The target is a PIN domain-containing protein from Leptospira: MKVYLSASFLVPLLQSDKKETIKNLLLTSIDSNTRFFTSVYSIHLVFTILGVVSAEKKKMILRNLEDLTDQIFPISMNEIRSELLLSEGLGLEQVSALNEGMDVFYHYGKDEFLNHPLLKIRNFLRETN

The starting design is an 81-residue minibinder: MKEENIEERKAEYLASAENARIFLRAYKQAMGGEPGVDYDADELTDEEARELAAEAFDVIPELDESKKIEIRLDFLIGFPN

Predicted structure:
């Protein structure tokens, strides 16, 4: 199972008072076939949302994400073009996940995402309440 | 994750006692009641922290994949802001 880690999932995992609960929910659902992915855009969003963070902390976060994930995808004009064509309901992260053939998109938040037949949305906020 | 990266990661975590303590807290969290985690990283000397972190790093390749993932997650969530 190929899993896309979104910024809206990663930020709460890094700084929310619910981070231990989110971690445990993730750990109870993985097996030897689970593979994690993200993109350079998601990482940019994470660092933008975290704001003022030391260079050493950013380096360690990035190193751990590189070790946790099988790949961090680049974003090209193809993703931007696909975002415009598919629908107003799909953001650039979901488009990247679709283009790279992900099975599940991890999210944490009150926002509801448009489900795509080829990309399931797992909202960890619903599982923590 | 990748085998060739293990020695690089070990060198990065052992470069300072602060990094070694961060790693040791994550390792203890993931390993739970296993042997070799009966320590408090904040009470170790700088040399003790580095030595114990080096020993813990040598164990990681022998762990199953889910435990390696747990260590990575505990390290991510253990960083102070």
């Amino acid at each position: 199972m190929k899993v896309y880690l979104s910024a809206s999932f990663l930020v709460p995992l890094l700084q929310s008072d619910k981070k231990e609960t989110i971690k445990n929910l993730l750990l109870t659902s993985i097996d030897s076939n689970t593979r994690f992915f993200t993109s350079v855009y998601s990482i940019h969003l994470v660092f933008t949302i975290l704001g003022v963070v030391s260079a050493e902390k950013k380096k360690m976060i990035l190193r751990n994400l590189e070790d946790l994930t099988d790949q961090i995808f680049p974003i090209s004009m193809n993703e931007i073009r696909s975002e415009l064509l598919l629908s107003e309901g799909l953001g650039l992260e979901q488009v990247s996940a679709l283009n790279e053939g992900m099975d599940v998109f991890y999210h944490y938040g009150k926002d509801e995402f448009l489900n795509h037949p080829l990309l399931k949305i797992r909202n960890f906020l619903r599982e923590t309440n | 994750m990748k085998e060739e990266n293990i020695e690089e990661r070990k060198a990065e975590y052992l470069a300072s006692a602060e990094n070694a303590r961060i790693f040791l807290r994550a390792y203890k969290q993931a390993m739970g009641g296993e042997p070799g985690v009966d320590y408090d990283a904040d009470e170790l000397t700088d040399e003790e922290a580095r030595e114990l972190a080096a020993e813990a790093f040598d164990v990681i390749p022998e762990l199953d994949e889910s435990k390696k993932i747990e260590i990575r997650l505990d390290f991510l969530i253990g960083f102070p802001n």

The site is mostly helical. Target Leu14, Leu27, Ile30, Met60, Ile61, Leu65 and Leu68 provide a hydrophobic surface, accompanied by polar residues such as Lys23, Arg63, Asn64 and Asp67. The binder meets it mainly through helices 1 and 4. All structures and binding outcomes here are computed rather than measured.

The first variant swaps arginine 72 to isoleucine and phenylalanine 75 to leucine in binder helix 4. Arg72 salt-bridges to target Asp67, and Phe75 rests on target Met60 and Asn64. The pair appears to leave predicted affinity far higher, and this becomes the parent sequence for further swaps. Ile72 contacts target Asn64, Asp67 and Leu68, while Leu75 keeps the Asn64 contact. Better hydrophobic fit is plausible, though neither swap can be credited alone.

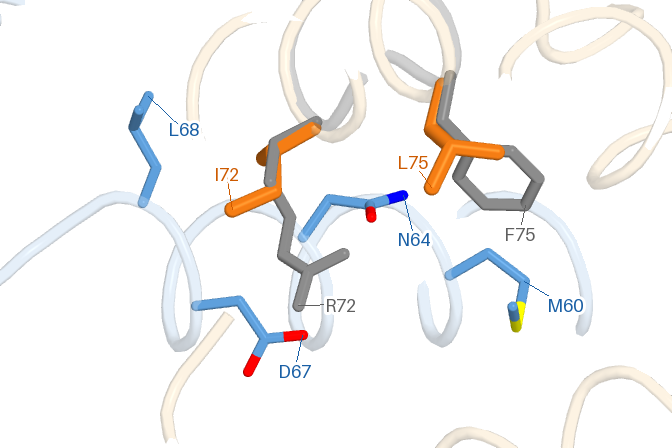
Arginine 72 to isoleucine and phenylalanine 75 to leucine (old gray, new orange), with target Met60, Asn64, Asp67 and Leu68 in blue. In every panel, a dashed line is a polar contact in that particular model; only those that persist from model to model count as bonds in the text.

In helix 1, arginine 9 to glutamine replaces a residue that bridges to target Glu66 and Asp67 and lies against Arg63. Relative to the parent sequence, the modelled association weakens. Gln9 hydrogen-bonds to target Asn64 and Asp67, but the salt bridges probably outweighed any repulsion between the arginines.

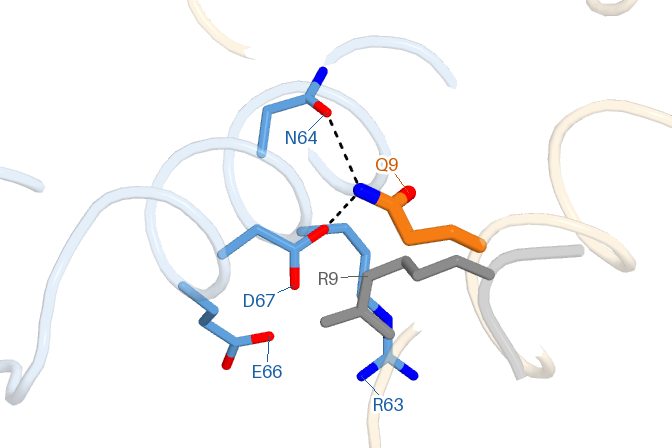
Arginine 9 to glutamine, with target Arg63, Asn64, Glu66 and Asp67.

Methionine 1 to arginine changes the binder's N-terminal loop where it touches target Asp67. This variant is predicted to perform worse than the parent sequence. Arg1 only grazes target Asp70, apparently giving up packing without gaining a salt bridge.

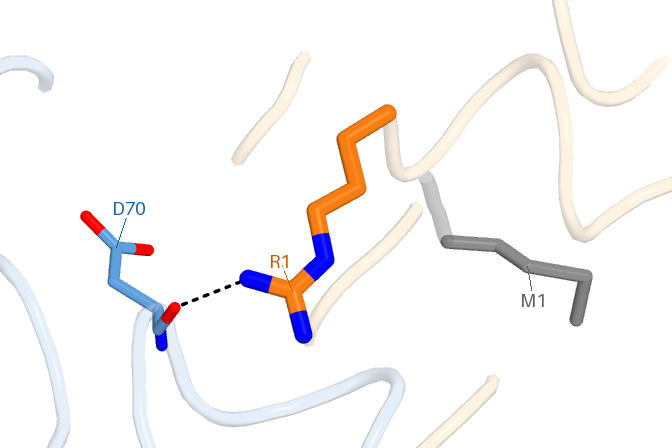
Methionine 1 to arginine near target Asp70, with the old binder overlaid on the new pose.

Isoleucine 72 to tyrosine alters the helix 4 contact with target Asn64, Asp67 and Leu68. The computed comparison with the parent sequence comes out far worse. Tyr72 loses target Asn64, and binder Arg9 loses its bridge to target Glu66. The ring may be too bulky, shifting nearby contacts.

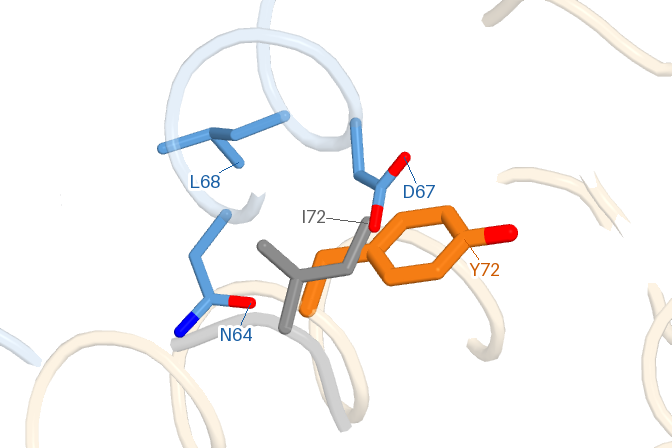
Isoleucine 72 to tyrosine, with target Asn64, Asp67 and Leu68.

Glutamate 70 to serine comes with leucine 76 to lysine, both in helix 4. Glu70 touches target Leu27, while Leu76 nestles among target Leu14, Ile61, Asn64 and Leu65. Predicted binding is sharply down from the parent sequence. The binder cannot be placed reliably, so its new contacts are unknown. The cost of burying lysine's charge is a likely cause, though this pair cannot establish that.

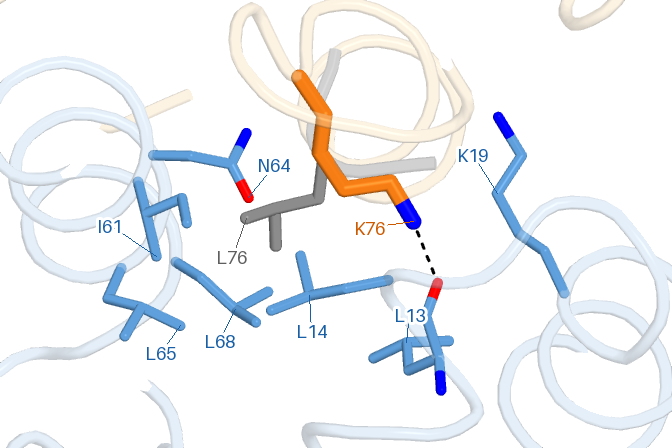
Leucine 76 to lysine, with target residues including Leu14, Ile61, Asn64 and Leu65.

Also in helix 4, glutamate 65 to arginine is paired with aspartate 74 to asparagine. Glu65 has no lasting partner, and Asp74 bridges to target Lys23 but sits near target Glu20. The swaps seem to leave predicted affinity higher, and both are carried forward. Arg65 hydrogen-bonds to the backbone of target Asp31 and Thr34, despite nearby Arg35, and Asn74 bonds to target Lys23. Binder Gln29 gains a bond to target Glu20. The added bonds, relief of acidic repulsion, or both could be responsible.

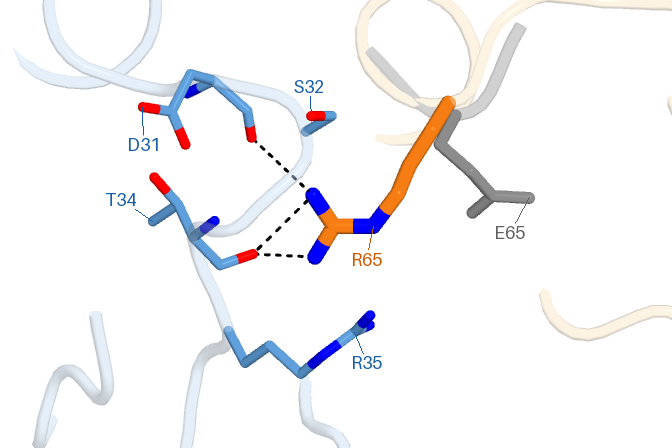
Glutamate 65 to arginine, with target Asp31, Ser32, Thr34 and Arg35.

Tyrosine 13 to tryptophan, in helix 1, accompanies proline 80 to leucine, at the end of helix 4. Tyr13 lies on target Met60 and hydrogen-bonds to Asn64, while Pro80 brushes target Lys57. Compared with the parent sequence, the modelled association is weaker. Leu80 reaches target Leu14 and Leu50, and Trp13 keeps its packing but loses the hydrogen bond. Either that loss or the added bulk could matter.

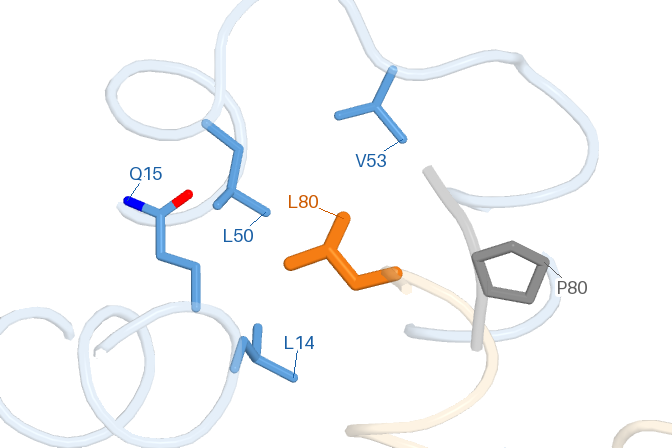
Proline 80 to leucine, with target Leu14, Gln15, Leu50 and Val53.

Phenylalanine 79 to tyrosine adds a hydroxyl to a helix 4 ring lying against target Glu56, Lys57 and Met60. The variant is predicted to perform on par with the parent sequence and is not kept. Tyr79 retains that packing and hydrogen-bonds to target Glu56, perhaps merely replacing bonds to water.

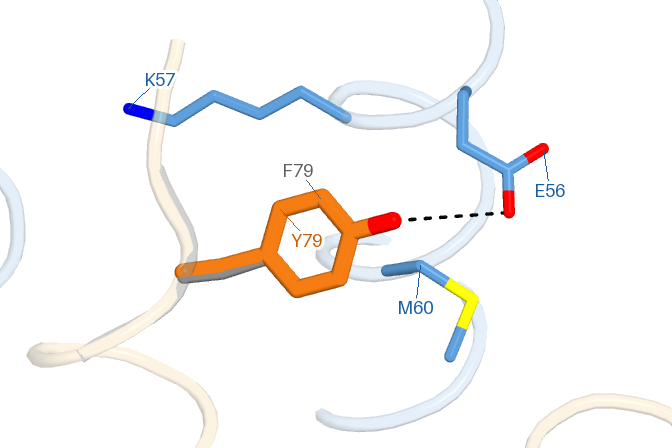
Phenylalanine 79 to tyrosine, with target Glu56, Lys57 and Met60.

Glutamate 8 to aspartate shortens a helix 1 residue that bridges to target Arg63. Variant and parent sequence compute as about equivalent, so the parent stays. Asp8 makes no stable contact, suggesting that the bridge is worth little or is offset by binder Lys2's new bond to the target Asp70 backbone.

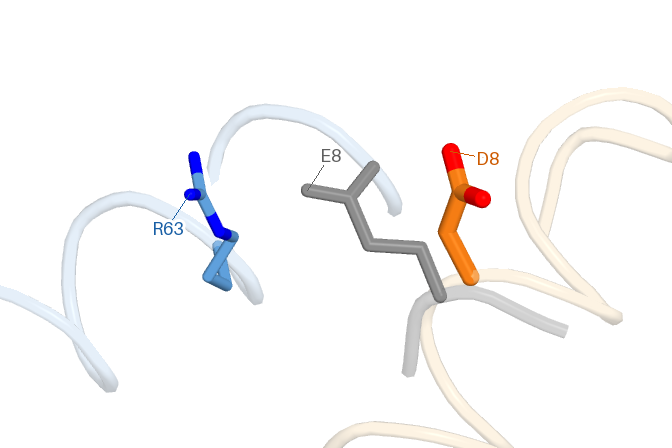
Glutamate 8 to aspartate, with target Arg63.

Methionine 1 to arginine now joins tyrosine 13 to alanine. Met1 touches target Asp67, and Tyr13 engages target Met60 and Asn64. Expected binding is down against the parent sequence. Neither replacement holds a target contact. Removing the ring plausibly hurts, but Arg1 was unfavorable alone, so the alanine's share is unclear.

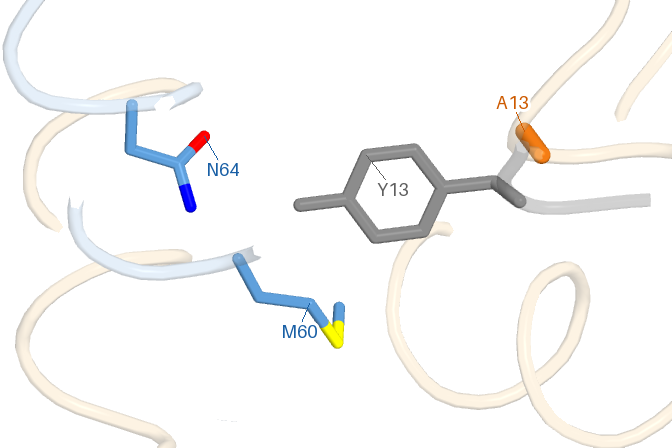
Tyrosine 13 to alanine, with target Met60 and Asn64.

Asparagine 74 to glycine and leucine 75 to phenylalanine change helix 4 neighbors that contact target Lys23 and Asn64, respectively. It would seem that they leave predicted affinity far lower. Gly74 scarcely reaches target Lys23, Phe75 leans on target Met60, and helix 1 contacts rearrange. Glycine may destabilize the helix, and the ring may alter how it sits.

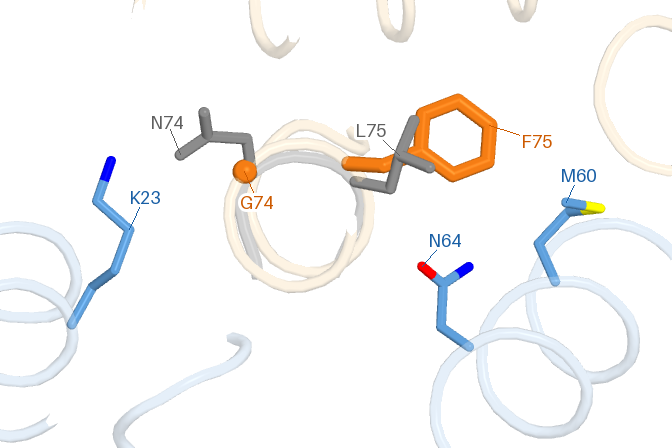
Asparagine 74 to glycine and leucine 75 to phenylalanine, with target Lys23, Met60 and Asn64.

Glutamate 8 to tyrosine is combined with isoleucine 69 to aspartate. Glu8 pairs with target Arg63, and Ile69, in helix 4, sits against target Ile30 and Leu68. Relative to the parent sequence, the swaps weaken the computed association. Tyr8 still engages target Arg63 through packing and a hydrogen bond, but Asp69 loses target Ile30. A carboxylate on hydrophobic surface is the likelier problem, though it is not tested alone.

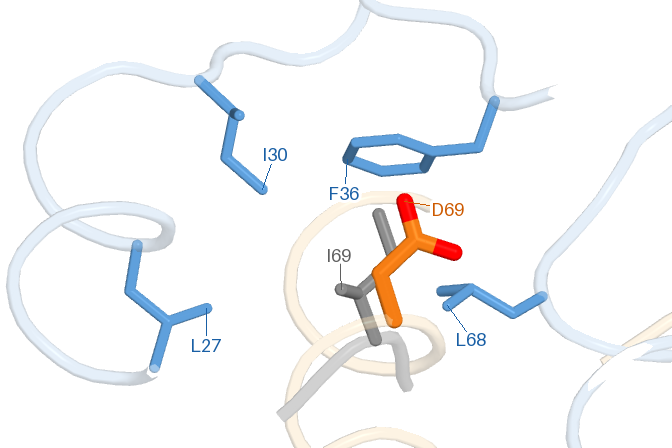
Isoleucine 69 to aspartate, with target Leu27, Ile30, Phe36 and Leu68.

In helix 2, asparagine 19 to aspartate replaces a hydrogen-bond partner of target Glu56. The variant is expected to perform worse than the parent sequence. Asp19 only skims target Met60, probably because it cannot donate the old bond and is repelled by the glutamate.

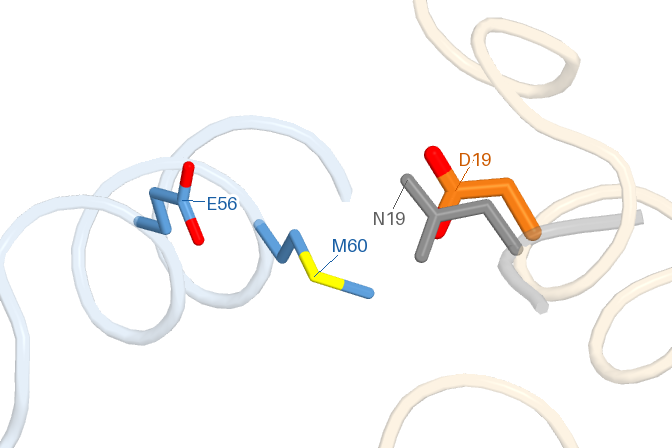
Asparagine 19 to aspartate, with target Glu56 and Met60.

Arginine 9 to glutamine is tried on the current parent sequence, where Arg9 still bridges to target Glu66 and Asp67. The prediction comes back worse. Gln9 bonds only to target Asp67, again suggesting that this acidic pair prefers a positive partner.

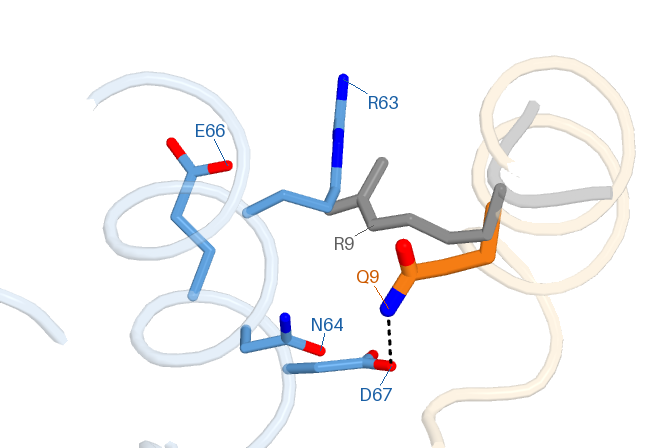
Arginine 9 to glutamine, beside target Arg63, Asn64, Glu66 and Asp67.

Leucine 76 to lysine is next paired with phenylalanine 79 to tyrosine. Leu76 contacts target Leu14, Ile61, Asn64 and Leu65, and Phe79 covers target Glu56, Lys57 and Met60. Modelled binding falls far below that of the parent sequence. Lys76 makes only glancing contact with target Lys19 and Asn64, and Tyr79 moves to target Val52. Since the tyrosine alone was neutral, the likely cause is lysine's poor match to the hydrophobic patch.

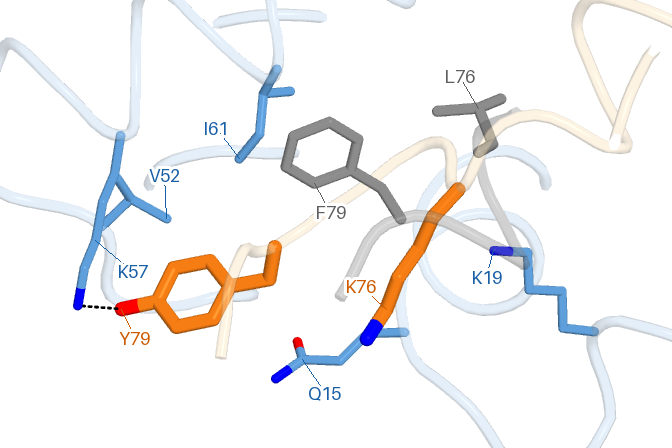
Leucine 76 to lysine and phenylalanine 79 to tyrosine near target Gln15, Lys19, Val52, Lys57 and Ile61, with the old binder overlaid on the new pose.

Proline 80 to alanine changes the helix 4 residue that lightly touches target Lys57. This appears to leave predicted affinity higher, and the swap joins the parent sequence. Ala80 rests on target Leu14, whose backbone now bonds to binder Asn81. Removing proline may let the helix end settle better. Leucine also reached Leu14, but Trp13 obscured its effect.

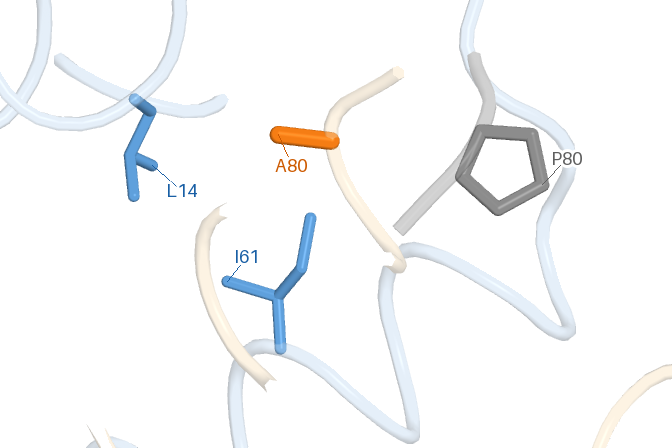
Proline 80 to alanine near target Leu14 and Ile61, with the old binder overlaid on the new pose.

Serine 66 to alanine and isoleucine 77 to methionine both lie in helix 4. Ser66 grazes target Leu27 and Ile30, and Ile77 contacts target Leu14 and Lys19. The modelled association is essentially unaltered, and the parent sequence stays. Ala66 keeps the same slight contacts, while Met77 retains only target Lys19, suggesting some tolerance at these positions.

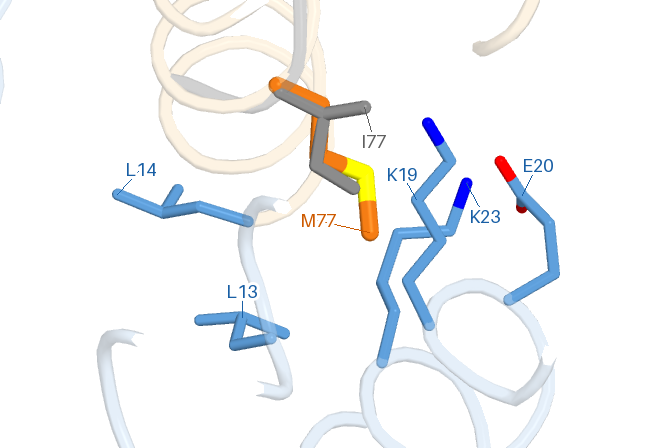
Isoleucine 77 to methionine, with target Leu13, Leu14, Lys19, Glu20 and Lys23.

Alanine 53 to valine affects a helix 3 residue with no persistent target contact. The variant is predicted to perform better than the parent sequence and is kept. Val53 also stays off the target, although binder Lys2 and Asn5 gain contacts with target Asp67. The effect may be indirect, as the contacts offer no clear explanation.

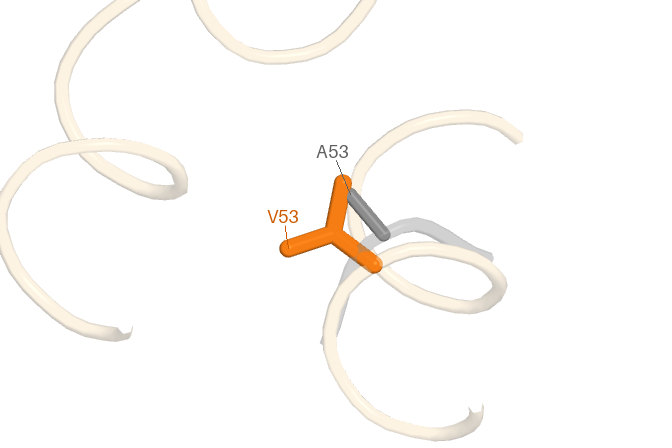
Alanine 53 to valine, with no target residue close enough to show.

That variant is the best overall, with predicted binding far better than the starting design's: MKEENIEERKAEYLASAENARIFLRAYKQAMGGEPGVDYDADELTDEEARELVAEAFDVIPELDRSKKIEIILNLLIGFAN

It carries Val53, Arg65, Ile72, Asn74, Leu75 and Ala80, and its interface is modelled with confidence.

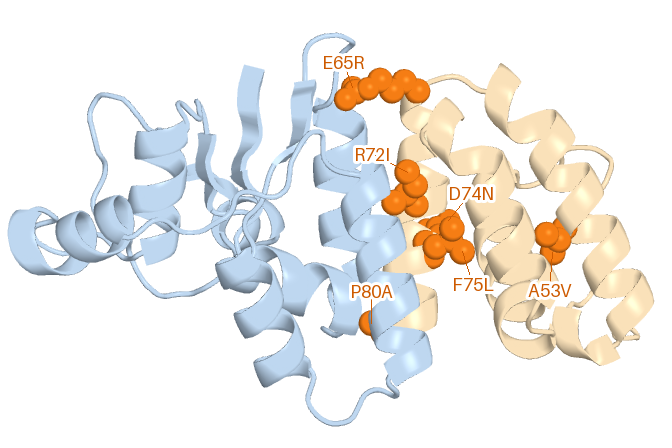
The final complex, with the target pale blue, the binder pale orange and side chains changed from the start as orange spheres.

Against this target, the predictions favor a hydrophobic face on binder helix 4: leucine at 76, isoleucine at 69 and 72, and phenylalanine or tyrosine at 79. Alanine is preferred to proline at 80, and valine to alanine at 53, away from the interface. Binder Leu75, Arg65 and Asn74 are also favored, though only on the evidence of paired swaps. Around that face, the models prefer Arg9 opposite target Glu66 and Asp67, a hydrogen-bond donor at 19 for target Glu56, and probably Tyr13 for target Met60 and Asn64. They argue against lysine at 76, tyrosine at 72, aspartate at 19 and arginine at 1, and less certainly against aspartate at 69 or glycine at 74.